Q: How does a nanobody grip a surface where greasy side chains lie among acidic residues and open stretches of backbone? That is the problem posed by this site on a NUDIX hydrolase from Actinomycetes.

The target: MGVGLIVVDAEGRVLLGRRIKAGEDPSWCLPGGHVEAGETIEQAAAREAEEEAGIDGTKPEVFAIGVQTTGSGVTAGAVATWPGTPPEVREPDVLESWGWYDPAALPEPLYPPSAMSLATWRGLPPPAGWRVYPVAAS

The starting nanobody: ELQLVESGGGLVQAGGSLTVSCAASGFSIIAFMMGWSRQAPGKERELVAYINPAGIINYEDTVKGRFTISRDNAKNTLYLQMNSLKPEDTAMYYCARLRVGDLGYEYWGQGTQVTVSG

Structure prediction before any mutation:
Amino acid sequence: MGVGLIVVDAEGRVLLGRRIKAGEDPSWCLPGGHVEAGETIEQAAAREAEEEAGIDGTKPEVFAIGVQTTGSGVTAGAVATWPGTPPEVREPDVLESWGWYDPAALPEPLYPPSAMSLATWRGLPPPAGWRVYPVAAS
Amino acid sequence: ELQLVESGGGLVQAGGSLTVSCAASGFSIIAFMMGWSRQAPGKERELVAYINPAGIINYEDTVKGRFTISRDNAKNTLYLQMNSLKPEDTAMYYCARLRVGDLGYEYWGQGTQVTVSG
């Protein structure tokens, strides 16, 4: 199970990285990764943001679970306001840069789990190949 | 703690205009789907306008062209500007944070009364 974190700045822009992982076509992705044993989805989102971009102190809220309709992929979408730490490239072999993007004019192509999370957060229909289950704050 | 506090309601003549406001605390409205609902006495609560984090706006058909939802993210405040008011717009107006996907109400305020007299 994975998680992607939408980090939102004071101007409403979202943080995206240029994904350059070997064996894949380049794409744009959210901070994120696998949920590890013993952590919540929120803890995994916060940990991945710190590990990949050096952004400490996020307070993620999960808003959706996306399931791939052809396969077994499961990804949570989470959101947090940016705590103000400038993003850093900490994994240059996978992510070559970080940038802030207007959610109305996102770069293309998006990494598919990131596309699912961003579409859902924007209130748009799920992309093709995804079934999305909304999560309410309790 | 999360709070939504509506204000700016009142008595207005039919054909008049009024703006209601919602001050949010405990979270940043820029990151969430926000909306206005209303409930008249004896009626079901209805969602009349909402704005998603990317700024995409939707209106219920009977208010489209008359009502304008907006937000001031620096003040963490949501607005509903209501023009060409009709007696049937009389209701308690609620600010809400909405669940994506099904637009369920996650949090809402105490409301502000709008009364339109003929």
């Amino acid at each position: 199970m994975g998680v992607g974190l939408i980090v939102v700045d004071a101007e409403g822009r979202v943080l995206l990285g240029r994904r350059i992982k070997a064996g894949e076509d380049p794409s744009w992705c959210l901070p994120g990764g696998h949920v590890e044993a013993g952590e919540t989805i929120e803890q995994a989102a916060a940990r991945e943001a710190e590990e990949e971009a050096g952004i400490d102190g996020t307070k993620p809220e999960v808003f959706a679970i996306g399931v791939q309709t052809t396969g077994s992929g499961v990804t949570a979408g989470a959101v947090a306001t940016w705590p103000g730490t400038p993003p850093e490239v900490r994994e240059p072999d996978v992510l070559e840069s970080w940038g802030w993007y207007d959610p109305a004019a996102l770069p293309e192509p998006l990494y598919p789990p990131s596309a699912m999370s961003l579409a859902t957060w924007r209130g748009l229909p799920p992309p093709a190949g995804w079934r999305v289950y909304p999560v309410a704050a309790s | 703690e999360l709070q939504l506090v509506e204000s700016g309601g009142g008595l207005v003549q039919a054909g008049g205009s009024l703006t209601v406001s919602c001050a949010a605390s405990g979270f940043s409205i820029i990151a969430f789907m926000m909306g206005w609902s209303r409930q008249a006495p004896g009626k079901e609560r209805e969602l009349v306008a909402y704005i998603n984090p990317a700024g995409i706006i939707n209106y219920e058909d009977t208010v489209k062209g008359r009502f304008t939802i907006s937000r001031d993210n620096a003040k963490n405040t949501l607005y509903l500007q209501m023009n060409s008011l009709k007696p049937e717009d009389t209701a308690m107006y609620y600010c809400a944070r909405l669940r994506v996907g099904d637009l369920g109400y996650e949090y809402w305020g105490q409301g502000t009364q709008v009364t339109v007299s003929g």

A: It has to match shape while giving any buried polar groups a partner. All structures and binding effects here are computed, not measured. Numbering runs sequentially along each chain, with no antibody scheme, and the parent is the best design so far.

Q: How would you classify swapping the binder's arginine 97 to glutamine: affinity-enhancing, affinity-reducing or neutral?

A: Strongly affinity-reducing, by prediction. Arg97, in the CDR3 loop, forms a salt bridge with target Glu61. The variant has no reliable modelled pose, but glutamine's lack of charge is a plausible cause.

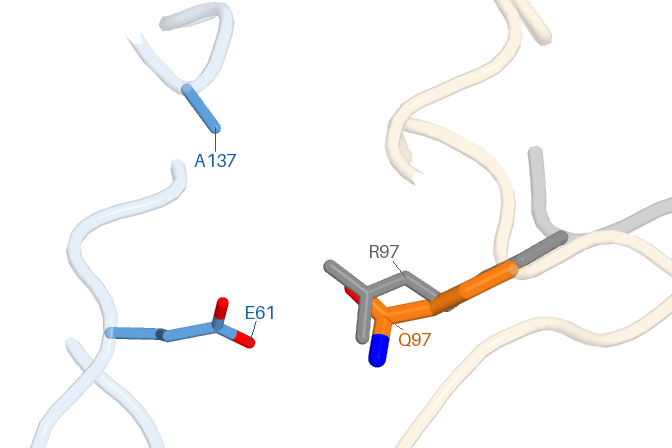
Arginine 97 to glutamine, with the old side chain gray, the new one orange, and target Glu61 and Ala137 blue. The close-ups each come from a single predicted structure, whose polar contacts are dashed; a bond that most other predictions lack is treated as absent in the text.

Q: Is glycine 101 to valine expected to enhance or reduce affinity?

A: It is expected to enhance it greatly. This CDR3 glycine has no steady contact, whereas valine rests against target Val132, Tyr133 and Pro134, probably burying nonpolar surface. Binder Asp102 also replaces Arg99 against that proline. This design becomes the parent.

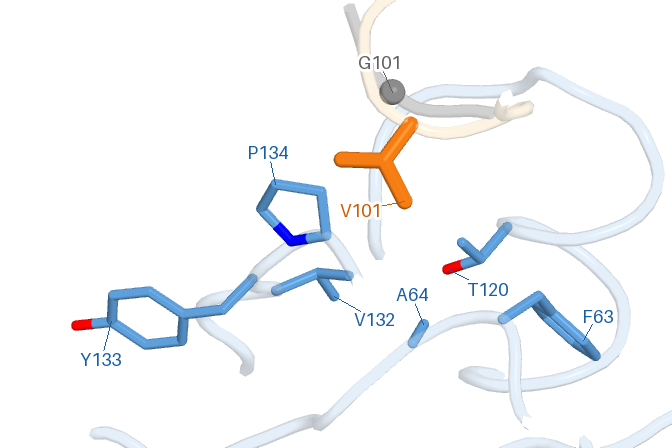
Glycine 101 to valine, with target Val132, Tyr133 and Pro134.

Q: Could aspartate 102 to tyrosine weaken the interaction?

A: Yes, it is predicted to. Either CDR3 residue touches target Pro134, so the ring gains no new partner, while binder Val101 loses target Val132. The extra bulk may disturb its neighbour.

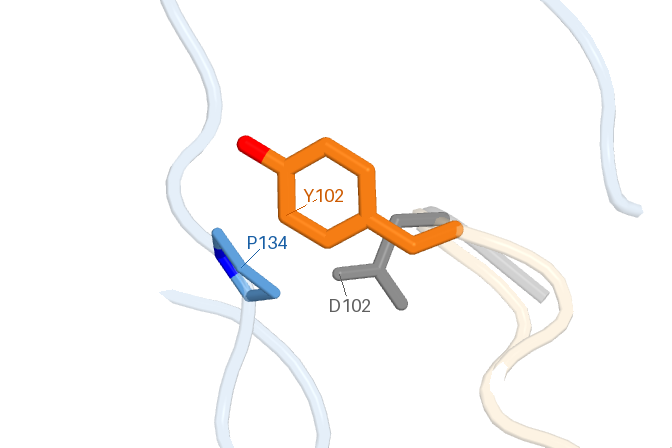
Aspartate 102 to tyrosine, with target Pro134.

Q: How would you classify proline 53 to tyrosine together with valine 101 to alanine?

A: As sharply reducing predicted affinity. In the parent, CDR2's Pro53 lies against target Trp121, and Val101 against target residues 132 to 134. The variant cannot be placed with confidence. Crowding at 53, lost packing at 101, or both could be responsible.

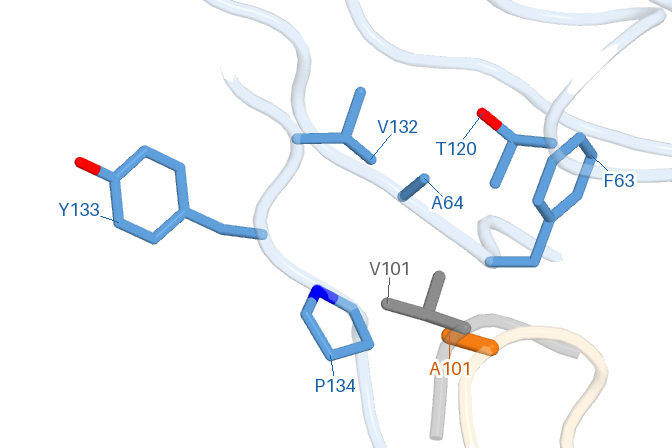
Valine 101 to alanine, with target Val132, Tyr133 and Pro134.

Q: Should serine 28 to phenylalanine, with tyrosine 107 to isoleucine, enhance or reduce affinity?

A: The pair is expected to reduce it. Phe28, in CDR1, keeps serine's contact with target Thr81, adds a backbone hydrogen bond to it, and reaches Asp9 and Ala10. But CDR3's Ile107 lets go of target Ala137, binder Ile30 and Phe32 lose some packing, and binder Glu106 approaches the like-charged target Glu61. These costs may outweigh the gains.

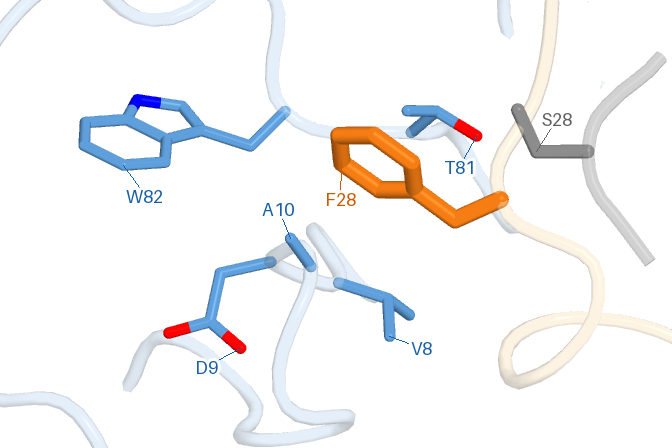
Serine 28 to phenylalanine, with target Asp9, Ala10 and Thr81.

Q: Could alanine 54 to glycine, with valine 100 to proline, weaken binding?

A: Unlikely; the prediction is stronger binding. The contacts don't explain why. CDR2's Gly54 only grazes target Pro103, where alanine rests against it, and CDR3's Pro100 keeps target Phe63 and Thr120 but loses Trp121. Binder Arg99 regains target Pro134, while Val101 loses target Val132. Proline may stiffen the loop, though neither swap can be credited alone. Both join Val101 in the new parent.

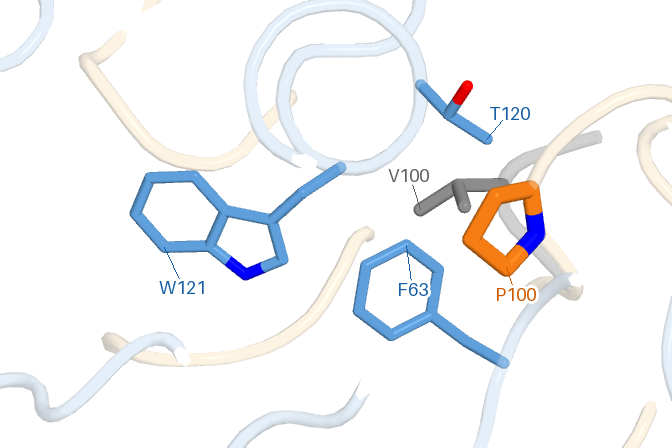
Valine 100 to proline, with target Phe63, Thr120 and Trp121.

Q: Where do you place glycine 54 to isoleucine plus glutamate 106 to isoleucine: enhancing, reducing or neutral?

A: Reducing, as modelled. Ile54 presses on target Pro103, Ala104 and Arg122, but binder Asn52 loses its packing against that arginine. In CDR3, Ile106 touches target Ala137 as glutamate does. Bulk at 54 may displace Asn52, or the lost charge at 106 may matter.

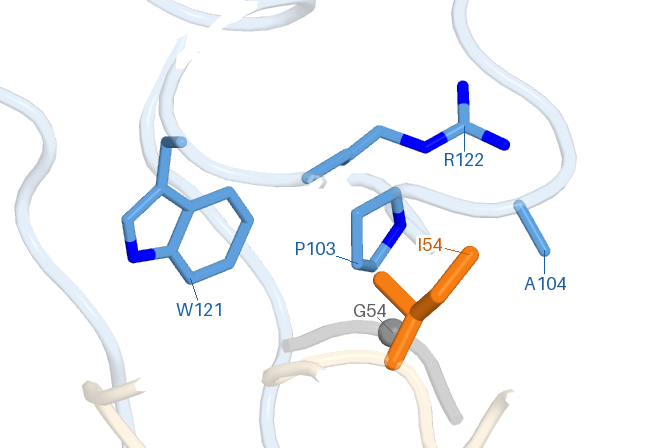
Glycine 54 to isoleucine, with target Pro103, Ala104 and Arg122.

Q: What is expected of isoleucine 30 to glutamine with proline 100 to isoleucine?

A: Much lower predicted affinity. In CDR1, Gln30 keeps target Gly12 but trades packing against Glu11 for a hydrogen bond to the Asp9 backbone. Ile100 keeps target Thr120 but exchanges Phe63 for Trp121, and binder Arg99 leaves target Pro134. A new hydrogen bond from binder Ser28 to target Thr81 apparently cannot compensate.

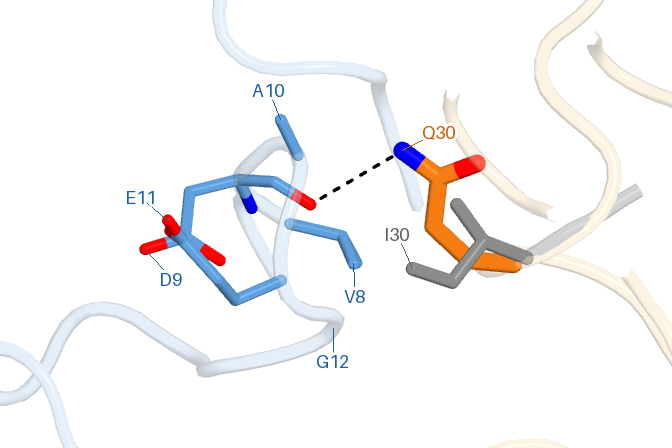
Isoleucine 30 to glutamine, with target Asp9, Glu11 and Gly12.

Q: Could proline 53 to glutamate, with valine 101 to tyrosine, weaken the interaction?

A: Yes, severely, according to the prediction. The parent's residues meet target Trp121 and Pro134 respectively, and no dependable pose emerges for the variant. A charge beside tryptophan or an oversized ring at 101 might be the cause.

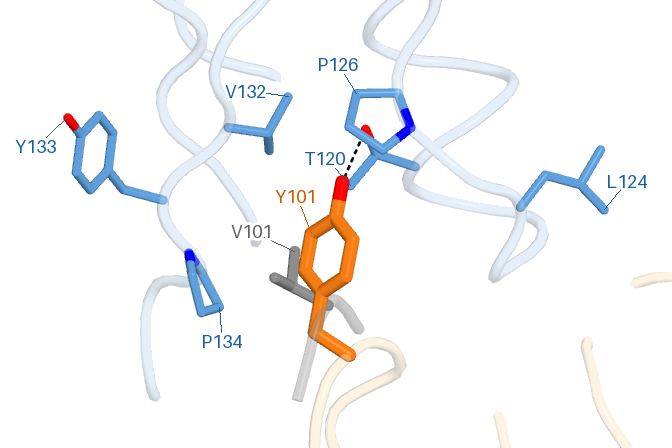
Valine 101 to tyrosine, with target Val132, Tyr133 and Pro134.

Q: How do you classify serine 28 to threonine with asparagine 52 to leucine?

A: Neutral in predicted affinity, so the parent stays. Leu52, in CDR2, still lies against target Arg122 but loses asparagine's hydrogen bond to its backbone. Thr28 hydrogen-bonds to target Thr81, which serine only brushes. The effects may cancel, or both may be small.

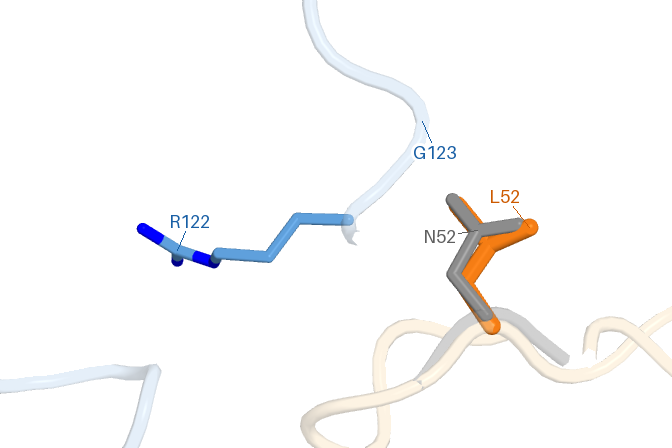
Asparagine 52 to leucine, with target Arg122 and Gly123.

Q: Is arginine 99 to asparagine expected to be enhancing or reducing?

A: It is expected to be neither. CDR3's Arg99 lies along target Pro134, Val135 and Ala136. Asparagine keeps the proline contact and hydrogen-bonds to the target backbone at Phe63 and Val135, while binder Ile30, Pro100 and Val101 gain packing. It looks like an even trade, and the swap is not carried forward.

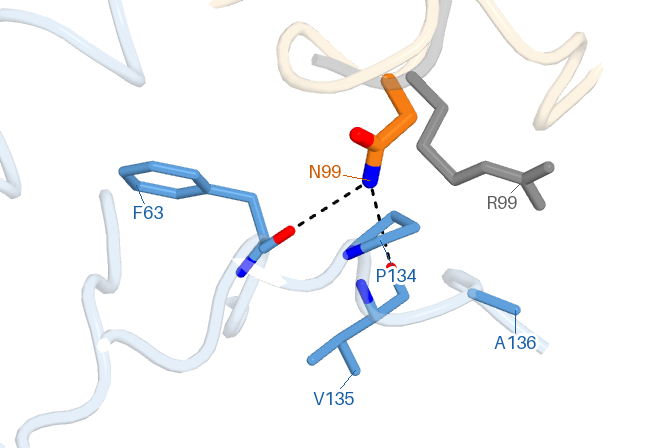
Arginine 99 to asparagine, with target Phe63, Pro134, Val135 and Ala136.

Q: Might isoleucine 30 to methionine, with tyrosine 107 to tryptophan, weaken binding?

A: Yes, computed binding is weaker. Met30 keeps target Gly12 but loses Glu11, and Trp107 gives up tyrosine's contact with target Ala137. Although binder Asn73 gains a hydrogen bond to the backbone of target Ala10, one or both replacements seem to fit less well.

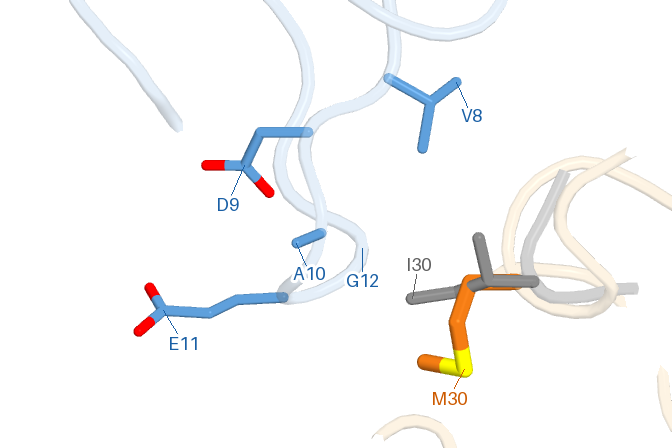
Isoleucine 30 to methionine, with target Ala10, Glu11 and Gly12.

Q: Which class does valine 101 to tryptophan fall into?

A: It is predicted to be strongly affinity-reducing. Tryptophan keeps target Pro134 and adds Phe63 and Val135, but binder Pro100 loses target Phe63 and Thr120, and binder Arg99 loses target Pro134. The large ring appears to win its contacts at its neighbours' expense.

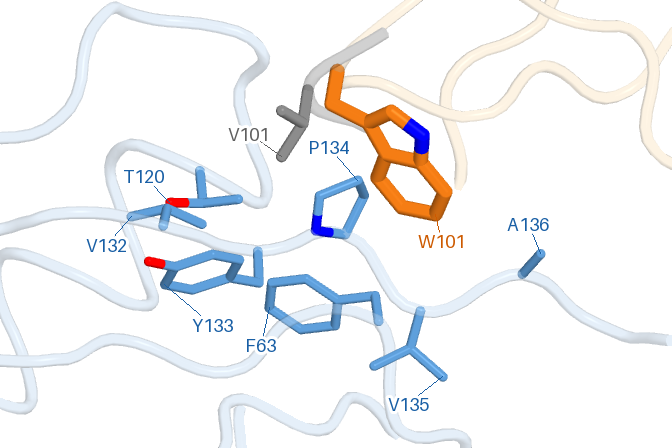
Valine 101 to tryptophan, with target Phe63, Thr120, Pro134 and Val135.

Q: Should valine 101 to glycine raise or lower affinity?

A: It is expected to lower it. The contact with target Pro134 disappears and nothing replaces it, which suggests that valine's side chain contributes directly.

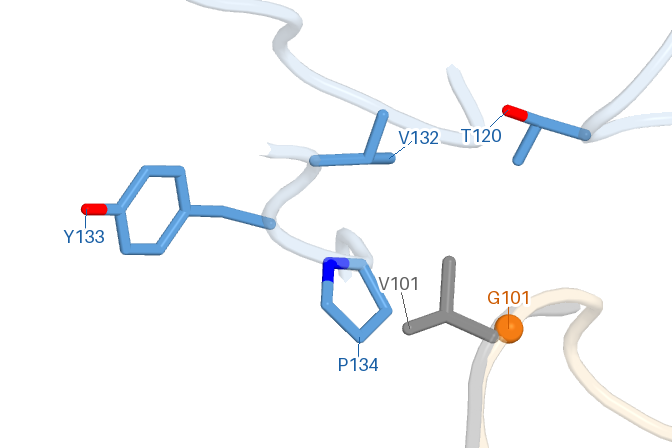
Valine 101 to glycine, with target Val132, Tyr133 and Pro134.

Q: Could isoleucine 30 to asparagine, with asparagine 52 to glutamine, weaken the interaction?

A: Yes, the modelled interaction weakens. Asn30 gives up packing against target Glu11 and Gly12 for hydrogen bonds to the backbone of Asp9 and Ala10. Gln52 touches target Arg122 and Gly123 but loses the bond to the arginine's backbone. New hydrogen bonds must pay for displaced water, so they may not cover these losses.

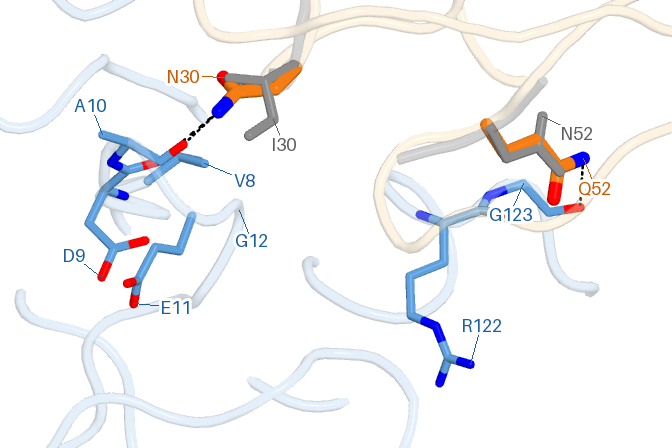
Isoleucine 30 to asparagine and asparagine 52 to glutamine, with target Asp9, Ala10, Arg122 and Gly123.

Q: How would you classify alanine 31 to asparagine with arginine 97 to tyrosine?

A: As greatly reducing predicted affinity. In the parent, CDR1's Ala31 touches target Val8 and hydrogen-bonds through its backbone to target Trp121, while Arg97 pairs with target Glu61. The variant's placement is uncertain. Losing the salt bridge could suffice, so asparagine's own effect is unknown.

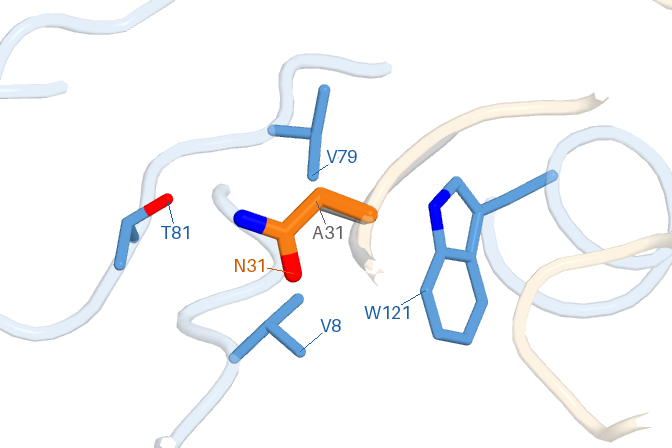
Alanine 31 to asparagine, laid onto the parent's pose, with target Val8, Val79, Thr81 and Trp121.

Q: Which design is best overall?

A: The one combining glycine 101 to valine, alanine 54 to glycine and valine 100 to proline. It is predicted to bind far better than the start, with a confidently modelled interface.

Its sequence: ELQLVESGGGLVQAGGSLTVSCAASGFSIIAFMMGWSRQAPGKERELVAYINPGGIINYEDTVKGRFTISRDNAKNTLYLQMNSLKPEDTAMYYCARLRPVDLGYEYWGQGTQVTVSG

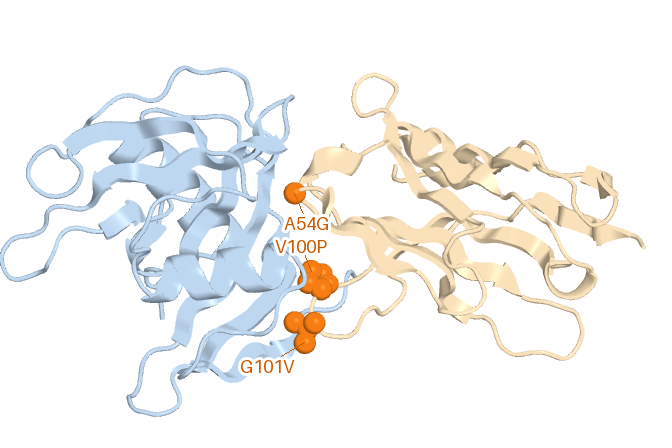
The whole final complex, with the target pale blue, the binder pale orange, and side chains that differ from the start as orange spheres.

Q: What does this target want from a binder?

A: Most clearly, the predictions favor arginine at 97, opposite target Glu61, and a compact nonpolar side chain at 101, against target Pro134. Valine suits that spot, where glycine seems too small and tryptophan too large.

Paired swaps give less certain support to Pro100 against target Phe63 and Thr120, Pro53 and Ala31 against target Trp121, Ile30 against target Glu11 and Gly12, Tyr107 against target Ala137, and a small residue at 54. Position 99 accepts asparagine, and 52 accepts leucine alongside Thr28.

The predictions argue against removing the charge at 97, trading packing at 30 for polar contacts, and adding bulk that costs neighbouring residues their hold on the target.